# Substitutions in a nanobody directed at a nucleotidyl transferase domain protein

The site on this target, a polymerase nucleotidyl transferase domain-containing protein from unclassified Deltaproteobacteria, poses a problem of mixed chemistry. Acidic side chains lie among aromatic and aliphatic ones, so a binder must cover nonpolar surface without leaving buried charges unpaired.

Target sequence: MRRMKLEKNVQKLLRVLKKEYHPEKIILFGSLPTGRVTPSSDVDLCIVKKNIPKRYWDRVKELAPILSENTDVGVDYVIWTPEEFNKELSENNFLKEEILKKGKILYECTV

Starting nanobody (VHH): QVQLQESGGGLVQPGGSLRLSCAASGTDFGYGLMGWYRQAPGKERELVASITRRGRPFYAESVEGRFTISRDNVKNTLYLQMNSLKPEDTAMYYCRDIASQSWGQGTQVTVSS

The predicted pose of the binder on its target:
Amino acid sequence: MRRMKLEKNVQKLLRVLKKEYHPEKIILFGSLPTGRVTPSSDVDLCIVKKNIPKRYWDRVKELAPILSENTDVGVDYVIWTPEEFNKELSENNFLKEEILKKGKILYECTV
Amino acid sequence: QVQLQESGGGLVQPGGSLRLSCAASGTDFGYGLMGWYRQAPGKERELVASITRRGRPFYAESVEGRFTISRDNVKNTLYLQMNSLKPEDTAMYYCRDIASQSWGQGTQVTVSS
Repeated sequence: MRRMKLEKNVQKLLRVLKKEYHPEKIILFGSLPTGRVTPSSDVDLCIVKKNIPKRYWDRVKELAPILSENTDVGVDYVIWTPEEFNKELSENNFLKEEILKKGKILYECTV
Repeated sequence: QVQLQESGGGLVQPGGSLRLSCAASGTDFGYGLMGWYRQAPGKERELVASITRRGRPFYAESVEGRFTISRDNVKNTLYLQMNSLKPEDTAMYYCRDIASQSWGQGTQVTVSS
């Protein structure tokens, strides 16, 4: 039940993010790609997008309405530029393990 | 922009415990990944523990089982409970809002007999 609900919300979020937000990369991490889903599990996304505000709160203000209007589960997210994403990969074992090794790339712009 | 201030460092004997706190101020605390880093003399700064907004933790192997990261999104505070402290845990400890890439100023932890 919960796993199927999360998967349905992920599919909807993927469509909406590609259509409305236009990110360069979307990575699913956390309980869903690792199979450790519990009744309280939420969706965890790493979103990589060019040309977003420098102030992180302004990024959240742009994205949060899109996510809240298109999901009925909790969504945990990080919103980074490509440069910030690459820097965190080089400096943060959490990012490497949970996001790249255990995570699932849902979308990646190749251009 | 978020401003971060650590507290709770100090001198402790091996085997002792400390609890670090990181108070955030500003309008946009912790809307993403937060973490604790440390830097020992002559070494690079390293990630010790991180936690997502909804509470999923990750730990460096060297501290797993001894340290516990937590956050209180109502009080805008990040915590690190450090138990079974060893001399090699001696370092300046920094709070970080990893999502916004903001750093605190650090608090010294010294483990010595």

Residues are numbered sequentially along each chain, not by an antibody scheme. Each design is compared with the parent sequence, the best design up to that point. All structures and outcomes are computational predictions, not laboratory measurements.

## F58Y and Q101H

Combining F58Y in CDR2 with Q101H in CDR3 leaves the modelled interface about as good as before. Y58 adds target F29 and E98 to the existing F94 contact. H101 keeps glutamine's contacts with target E84 and E88 and also reaches W80. The extra contacts bring no net benefit, and neither substitution is kept.

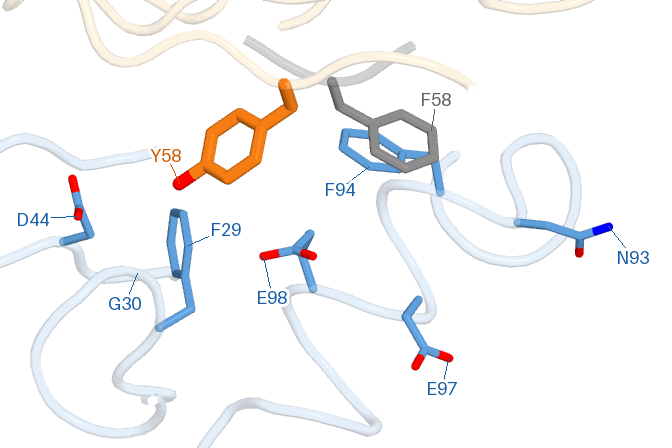
F58Y near target F29, F94 and E98, with the old side chain gray, the new one orange and target residues blue. Here and below, any dashes link polar atoms that lie close in one sampled model; the text counts only contacts that most of the models share.

## T27D and A99S

T27D in CDR1 and A99S in CDR3 are together predicted to improve binding, and both enter the parent sequence. Where threonine hydrogen-bonds to target R55, D27 forms a salt bridge. Binder D28 gives up its own bridge to R55 and bonds to the backbone of target Y56 and W57. S99 repeats alanine's contacts with target Y56 and W80, which suggests a CDR1 effect, although neither substitution is isolated.

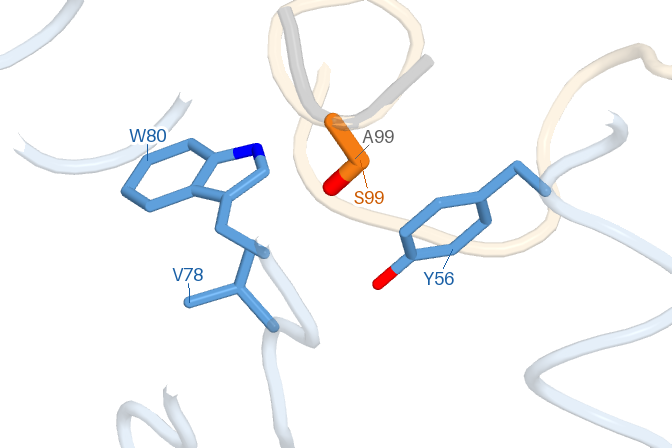
A99S beside target Y56, V78 and W80.

## S99N

The modelled interface deteriorates with S99N. Asparagine gains a hydrogen bond to target Y56 but loses the backbone hydrogen bond to target W80. The larger side chain may displace the loop's main chain.

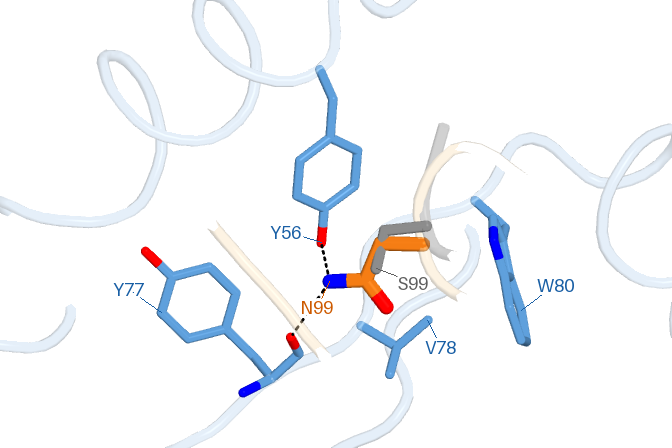
S99N with target Y56, Y77, V78 and W80.

## S99G

S99G makes little difference to predicted binding, and serine stays. Glycine gives up packing against target Y56 but preserves the backbone bond to W80, suggesting that the side-chain contact is dispensable.

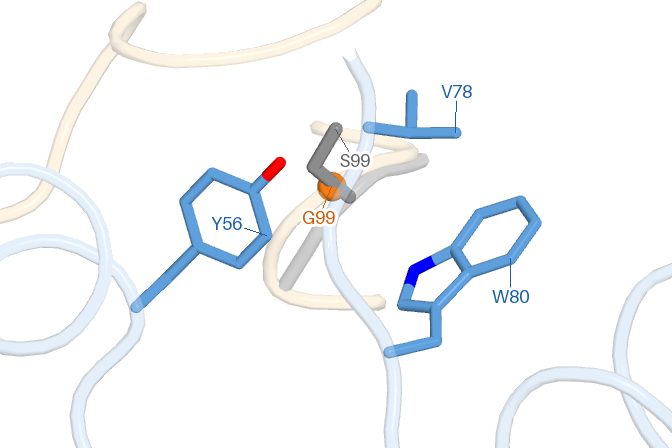
S99G near target Y56, V78 and W80.

## Q101I

Q101I is predicted to impair binding. Both residues rest against target E84, but binder I98 loses its contact with target E88. A branched, nonpolar side chain probably suits this acidic helix less well than glutamine or histidine.

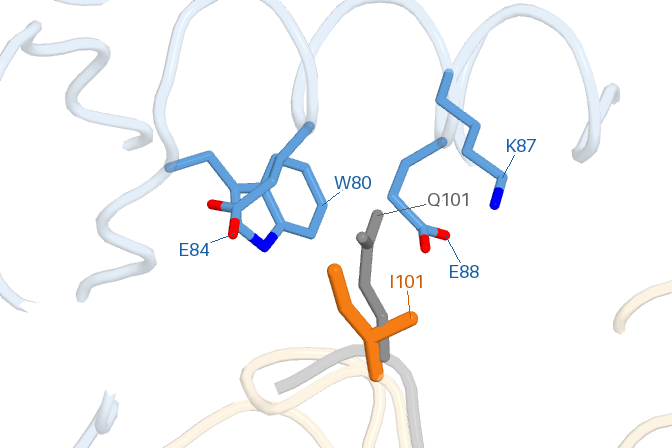
Q101I facing target W80, E84, K87 and E88.

## Y31I

With Y31I in CDR1, predicted binding is essentially unchanged, and tyrosine is retained. Isoleucine maintains packing on target Y56 and W57 and adds V60, while binder D28 loses its contacts with Y56 and W57. The gain and loss may cancel.

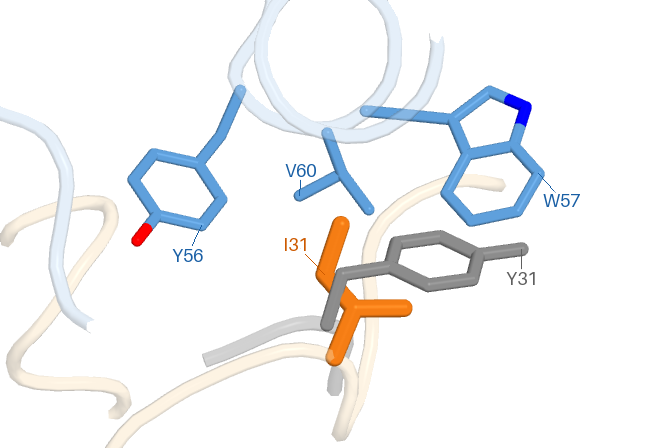
Y31I against target Y56, W57 and V60.

## I98F

Introducing I98F in CDR3 causes the modelled interface to deteriorate. Isoleucine sits against target W80, E88 and L95, whereas phenylalanine cannot be placed reliably. The ring may be too bulky for this space.

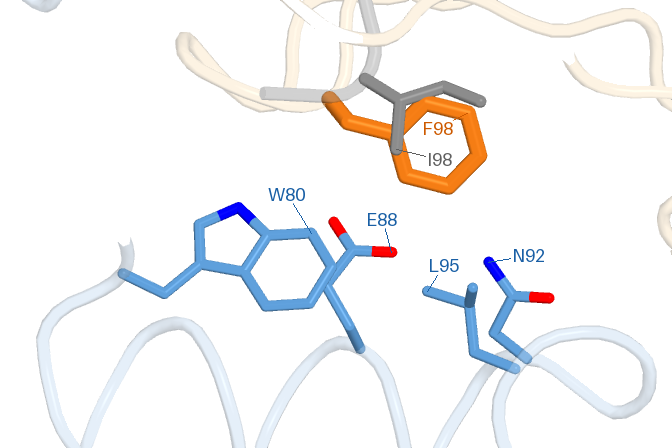
I98F among target W80, E88, N92 and L95.

## R54Y and S99A

R54Y in CDR2, paired with the reversion S99A, is predicted to impair binding. Neither new residue has a well-defined position. In the parent sequence, R54 forms a salt bridge with target D42 and contacts G74 and D76. Losing its charge at this acidic patch is a plausible cause, but the two effects cannot be separated.

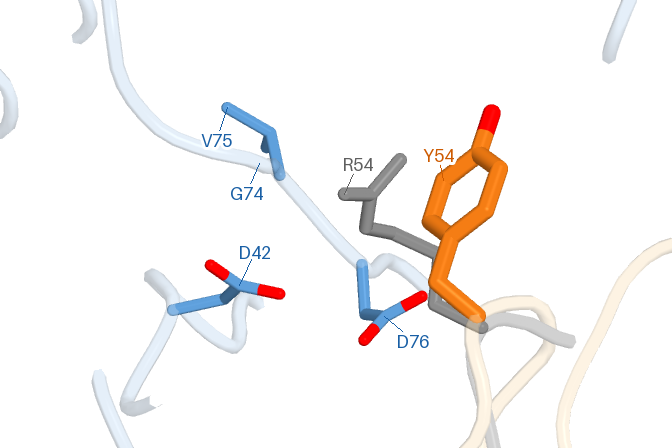
R54Y beside target D42, G74, V75 and D76.

## I98L

I98L is roughly neutral for the modelled interface and is not adopted. Leucine only grazes target W80, E88 and N92, and binder L47 loses target N92 and L95. New contacts may compensate: binder S50 meets target F94, and binder R56 forms a salt bridge with target D42.

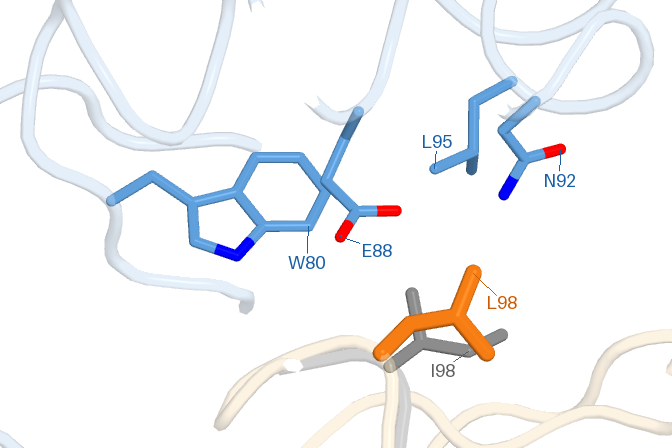
I98L with target W80, E88, N92 and L95.

## S99W

The modelled interface deteriorates sharply with S99W. Serine lies against target Y56 and bonds through its backbone to W80, but tryptophan has no dependable placement. So close an approach probably leaves no room for an indole ring.

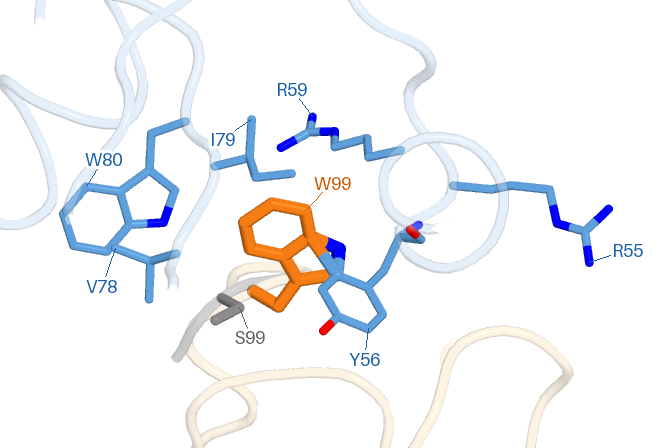
S99W near target R55, Y56, R59 and W80.

## R96T

R96T in CDR3 is expected to impair binding. The salt bridge to target E88 disappears, and threonine finds no lasting contact, presumably being too short as well as uncharged. Binder D28 also loses its packing against target Y56.

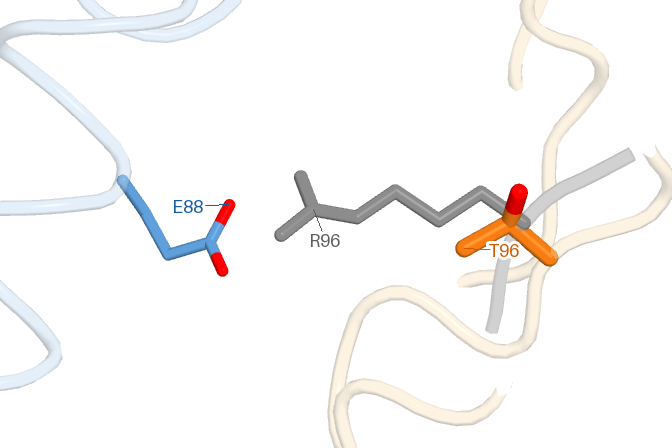
R96T opposite target E88.

## D27T and Y31F

Predicted binding holds level when D27T is combined with Y31F, so the parent sequence stands. T27 only brushes target R55, losing the salt bridge, and F31 retains target W57 but not Y56. Binder D28 also loses its bonds to the target backbone. The contacts do not explain why these losses are tolerated.

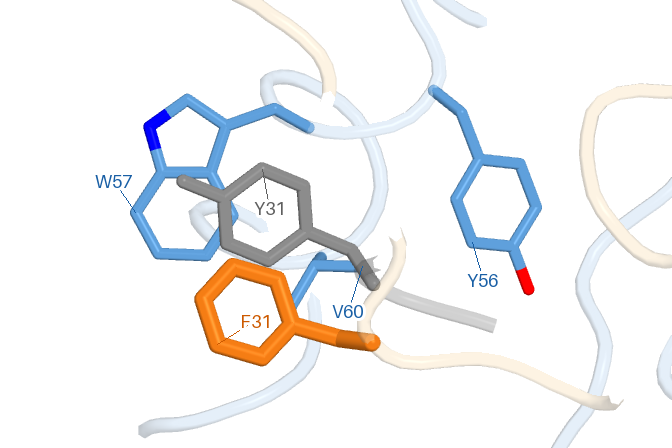
Y31F beside target Y56, W57 and V60.

## F58V

The modelled interface improves with F58V, which joins the parent sequence. Phenylalanine contacts target F29, G30, F94 and E98, whereas valine scarcely reaches E98. Elsewhere, binder R53 gains a backbone hydrogen bond to target D76, binder R54 packs against target D42, and binder Y37 meets target N92. Removing the ring may let CDR2 settle onto the acidic patch.

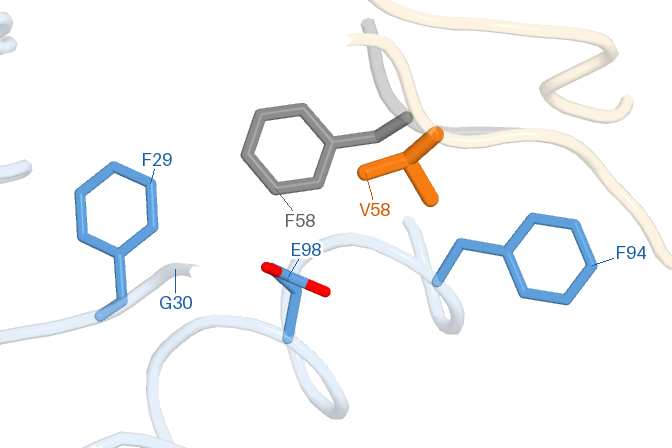
F58V with target F29, G30, F94 and E98.

## S99P

S99P is predicted to impair binding severely. The local contacts with target Y56 and W80 persist, but binder R53 and R54 lose their backbone bonds to target D76. Proline's constrained backbone may shift how the whole nanobody sits, with consequences for CDR2.

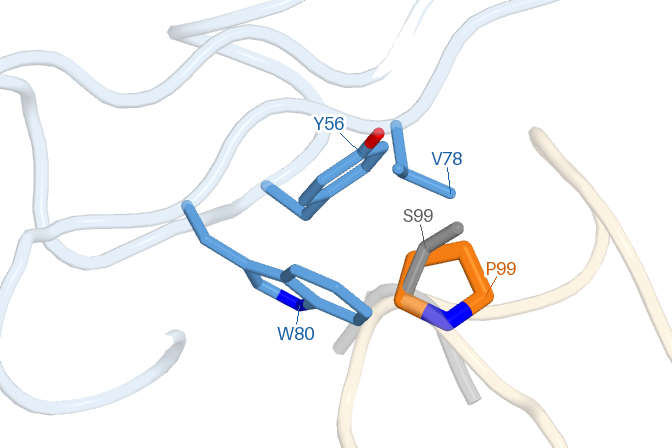
S99P next to target Y56, V78 and W80.

## R96K and S100G

With R96K and S100G together, the modelled interface deteriorates. Lysine preserves the salt bridge to target E88, and glycine, like serine, only skims target Y56. However, binder Y37 loses target N92, and binder Q101 loses its bond to the backbone of target E84. Either altered charge geometry or a looser loop could be responsible.

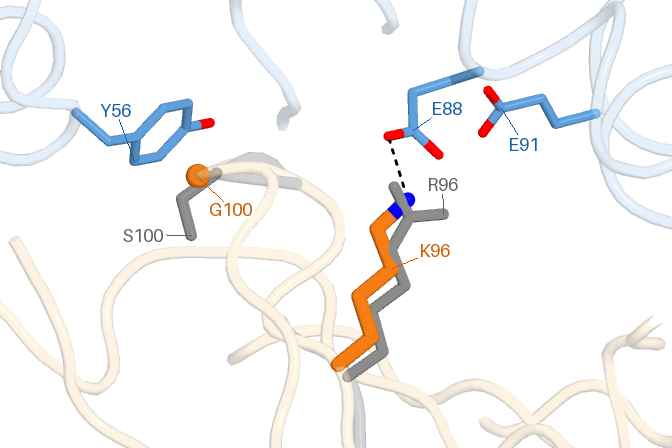
R96K and S100G with target Y56, E88 and E91.

## F29R and I98N

The binder substitutions F29R and I98N are predicted to impair binding greatly. Position 29 in CDR1 makes no persistent target contact before or after. N98 trades packing on target W80 for a hydrogen bond to E88. Lost hydrophobic contact is a likely cost, although an effect of R29 on loop shape cannot be excluded.

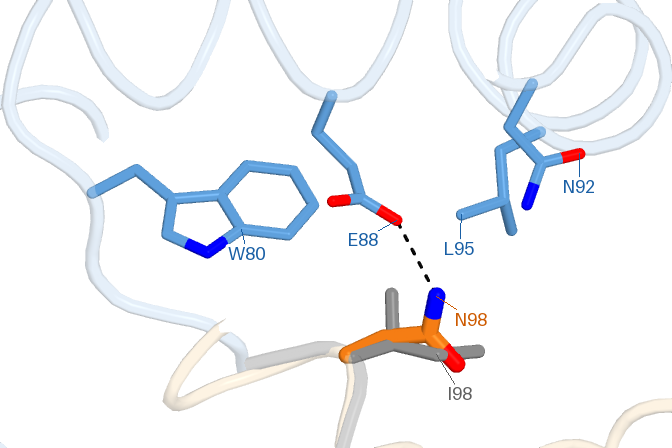
I98N near target W80, E88, N92 and L95.

## T52Y

The modelled interface deteriorates on introducing T52Y in CDR2. Tyrosine reaches target F29 and hydrogen-bonds to E98, but forfeits threonine's bond to target D76. Binder R53 also loses its backbone bond to D76, suggesting that the short hydroxyl side chain helps seat the loop.

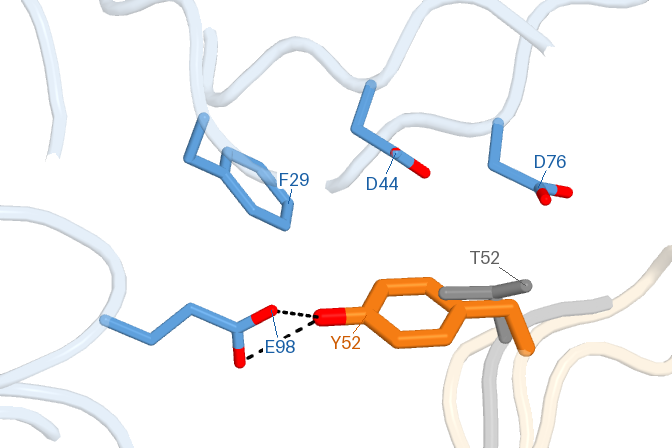
T52Y among target F29, D44, D76 and E98.

## S50F

S50F in CDR2 is predicted to improve binding substantially and is carried forward. Serine has no stable target contact, whereas phenylalanine packs against target F94, L95 and E98. The ring probably fills vacant space beside this helix, burying enough nonpolar surface to outweigh the lost contact between binder Y37 and target N92.

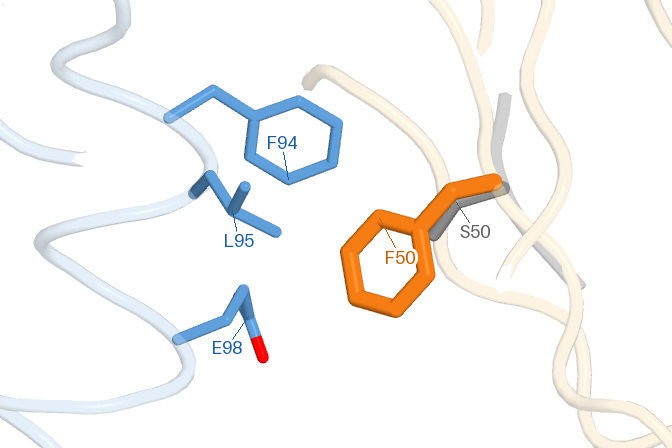
S50F facing target F94, L95 and E98.

## I98F in the presence of F50 and V58

Repeated in the updated parent sequence, I98F is predicted to impair binding markedly. Phenylalanine adds target L95 to isoleucine's contacts with W80 and E88. However, binder S99 loses its backbone bond to target W80, and binder Y37 its bond to target E88. The ring appears to gain packing at the expense of neighboring hydrogen bonds.

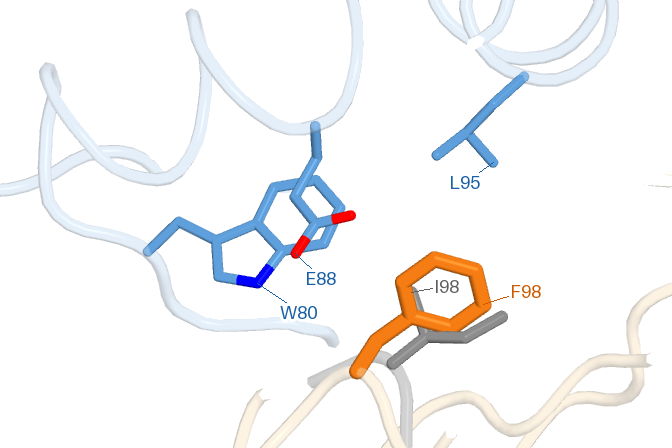
I98F beside target W80, E88 and L95.

## The resulting design: T27D, S50F, F58V and A99S

The best design overall carries these four substitutions. Its interface is predicted with confidence and is greatly improved over that of the starting nanobody.

Final sequence: QVQLQESGGGLVQPGGSLRLSCAASGDDFGYGLMGWYRQAPGKERELVAFITRRGRPVYAESVEGRFTISRDNVKNTLYLQMNSLKPEDTAMYYCRDISSQSWGQGTQVTVSS

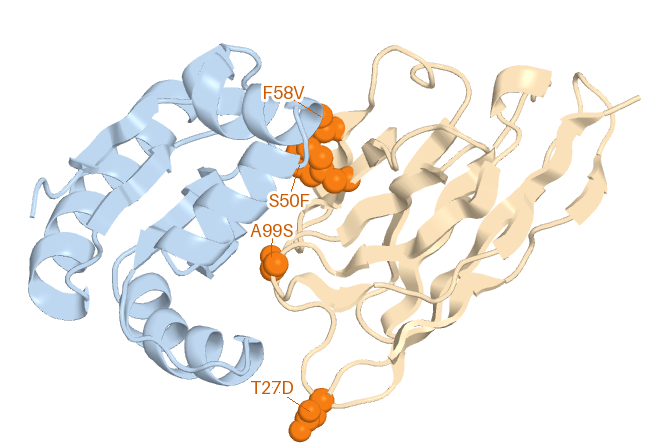
The final complex, with the target pale blue, the binder pale orange and the substituted side chains as orange spheres.

## What the target wants from a binder

The predictions favor an aromatic side chain at binder position 50 against target F94 and L95, with a compact valine at 58. They favor short, hydrogen-bonding T52 at target D76, and arginines at binder positions 54, 56 and 96 pair with target D42, D44 and E88, although binder R56 is never varied.

In CDR3, the preference is for a medium aliphatic residue at 98, a small residue at 99 that permits the backbone bond to target W80, and a polar residue at 101. CDR1 is more permissive: D27 complements target R55 but appears dispensable, and position 31 accepts several hydrophobic side chains.

The predictions argue against phenylalanine and probably asparagine at 98, larger residues or proline at 99, tyrosine at 52, isoleucine at 101, and removal of the positive charges facing the target's carboxylates. Added contacts seem to help only when the existing hydrogen bonds to target D76 and W80 survive.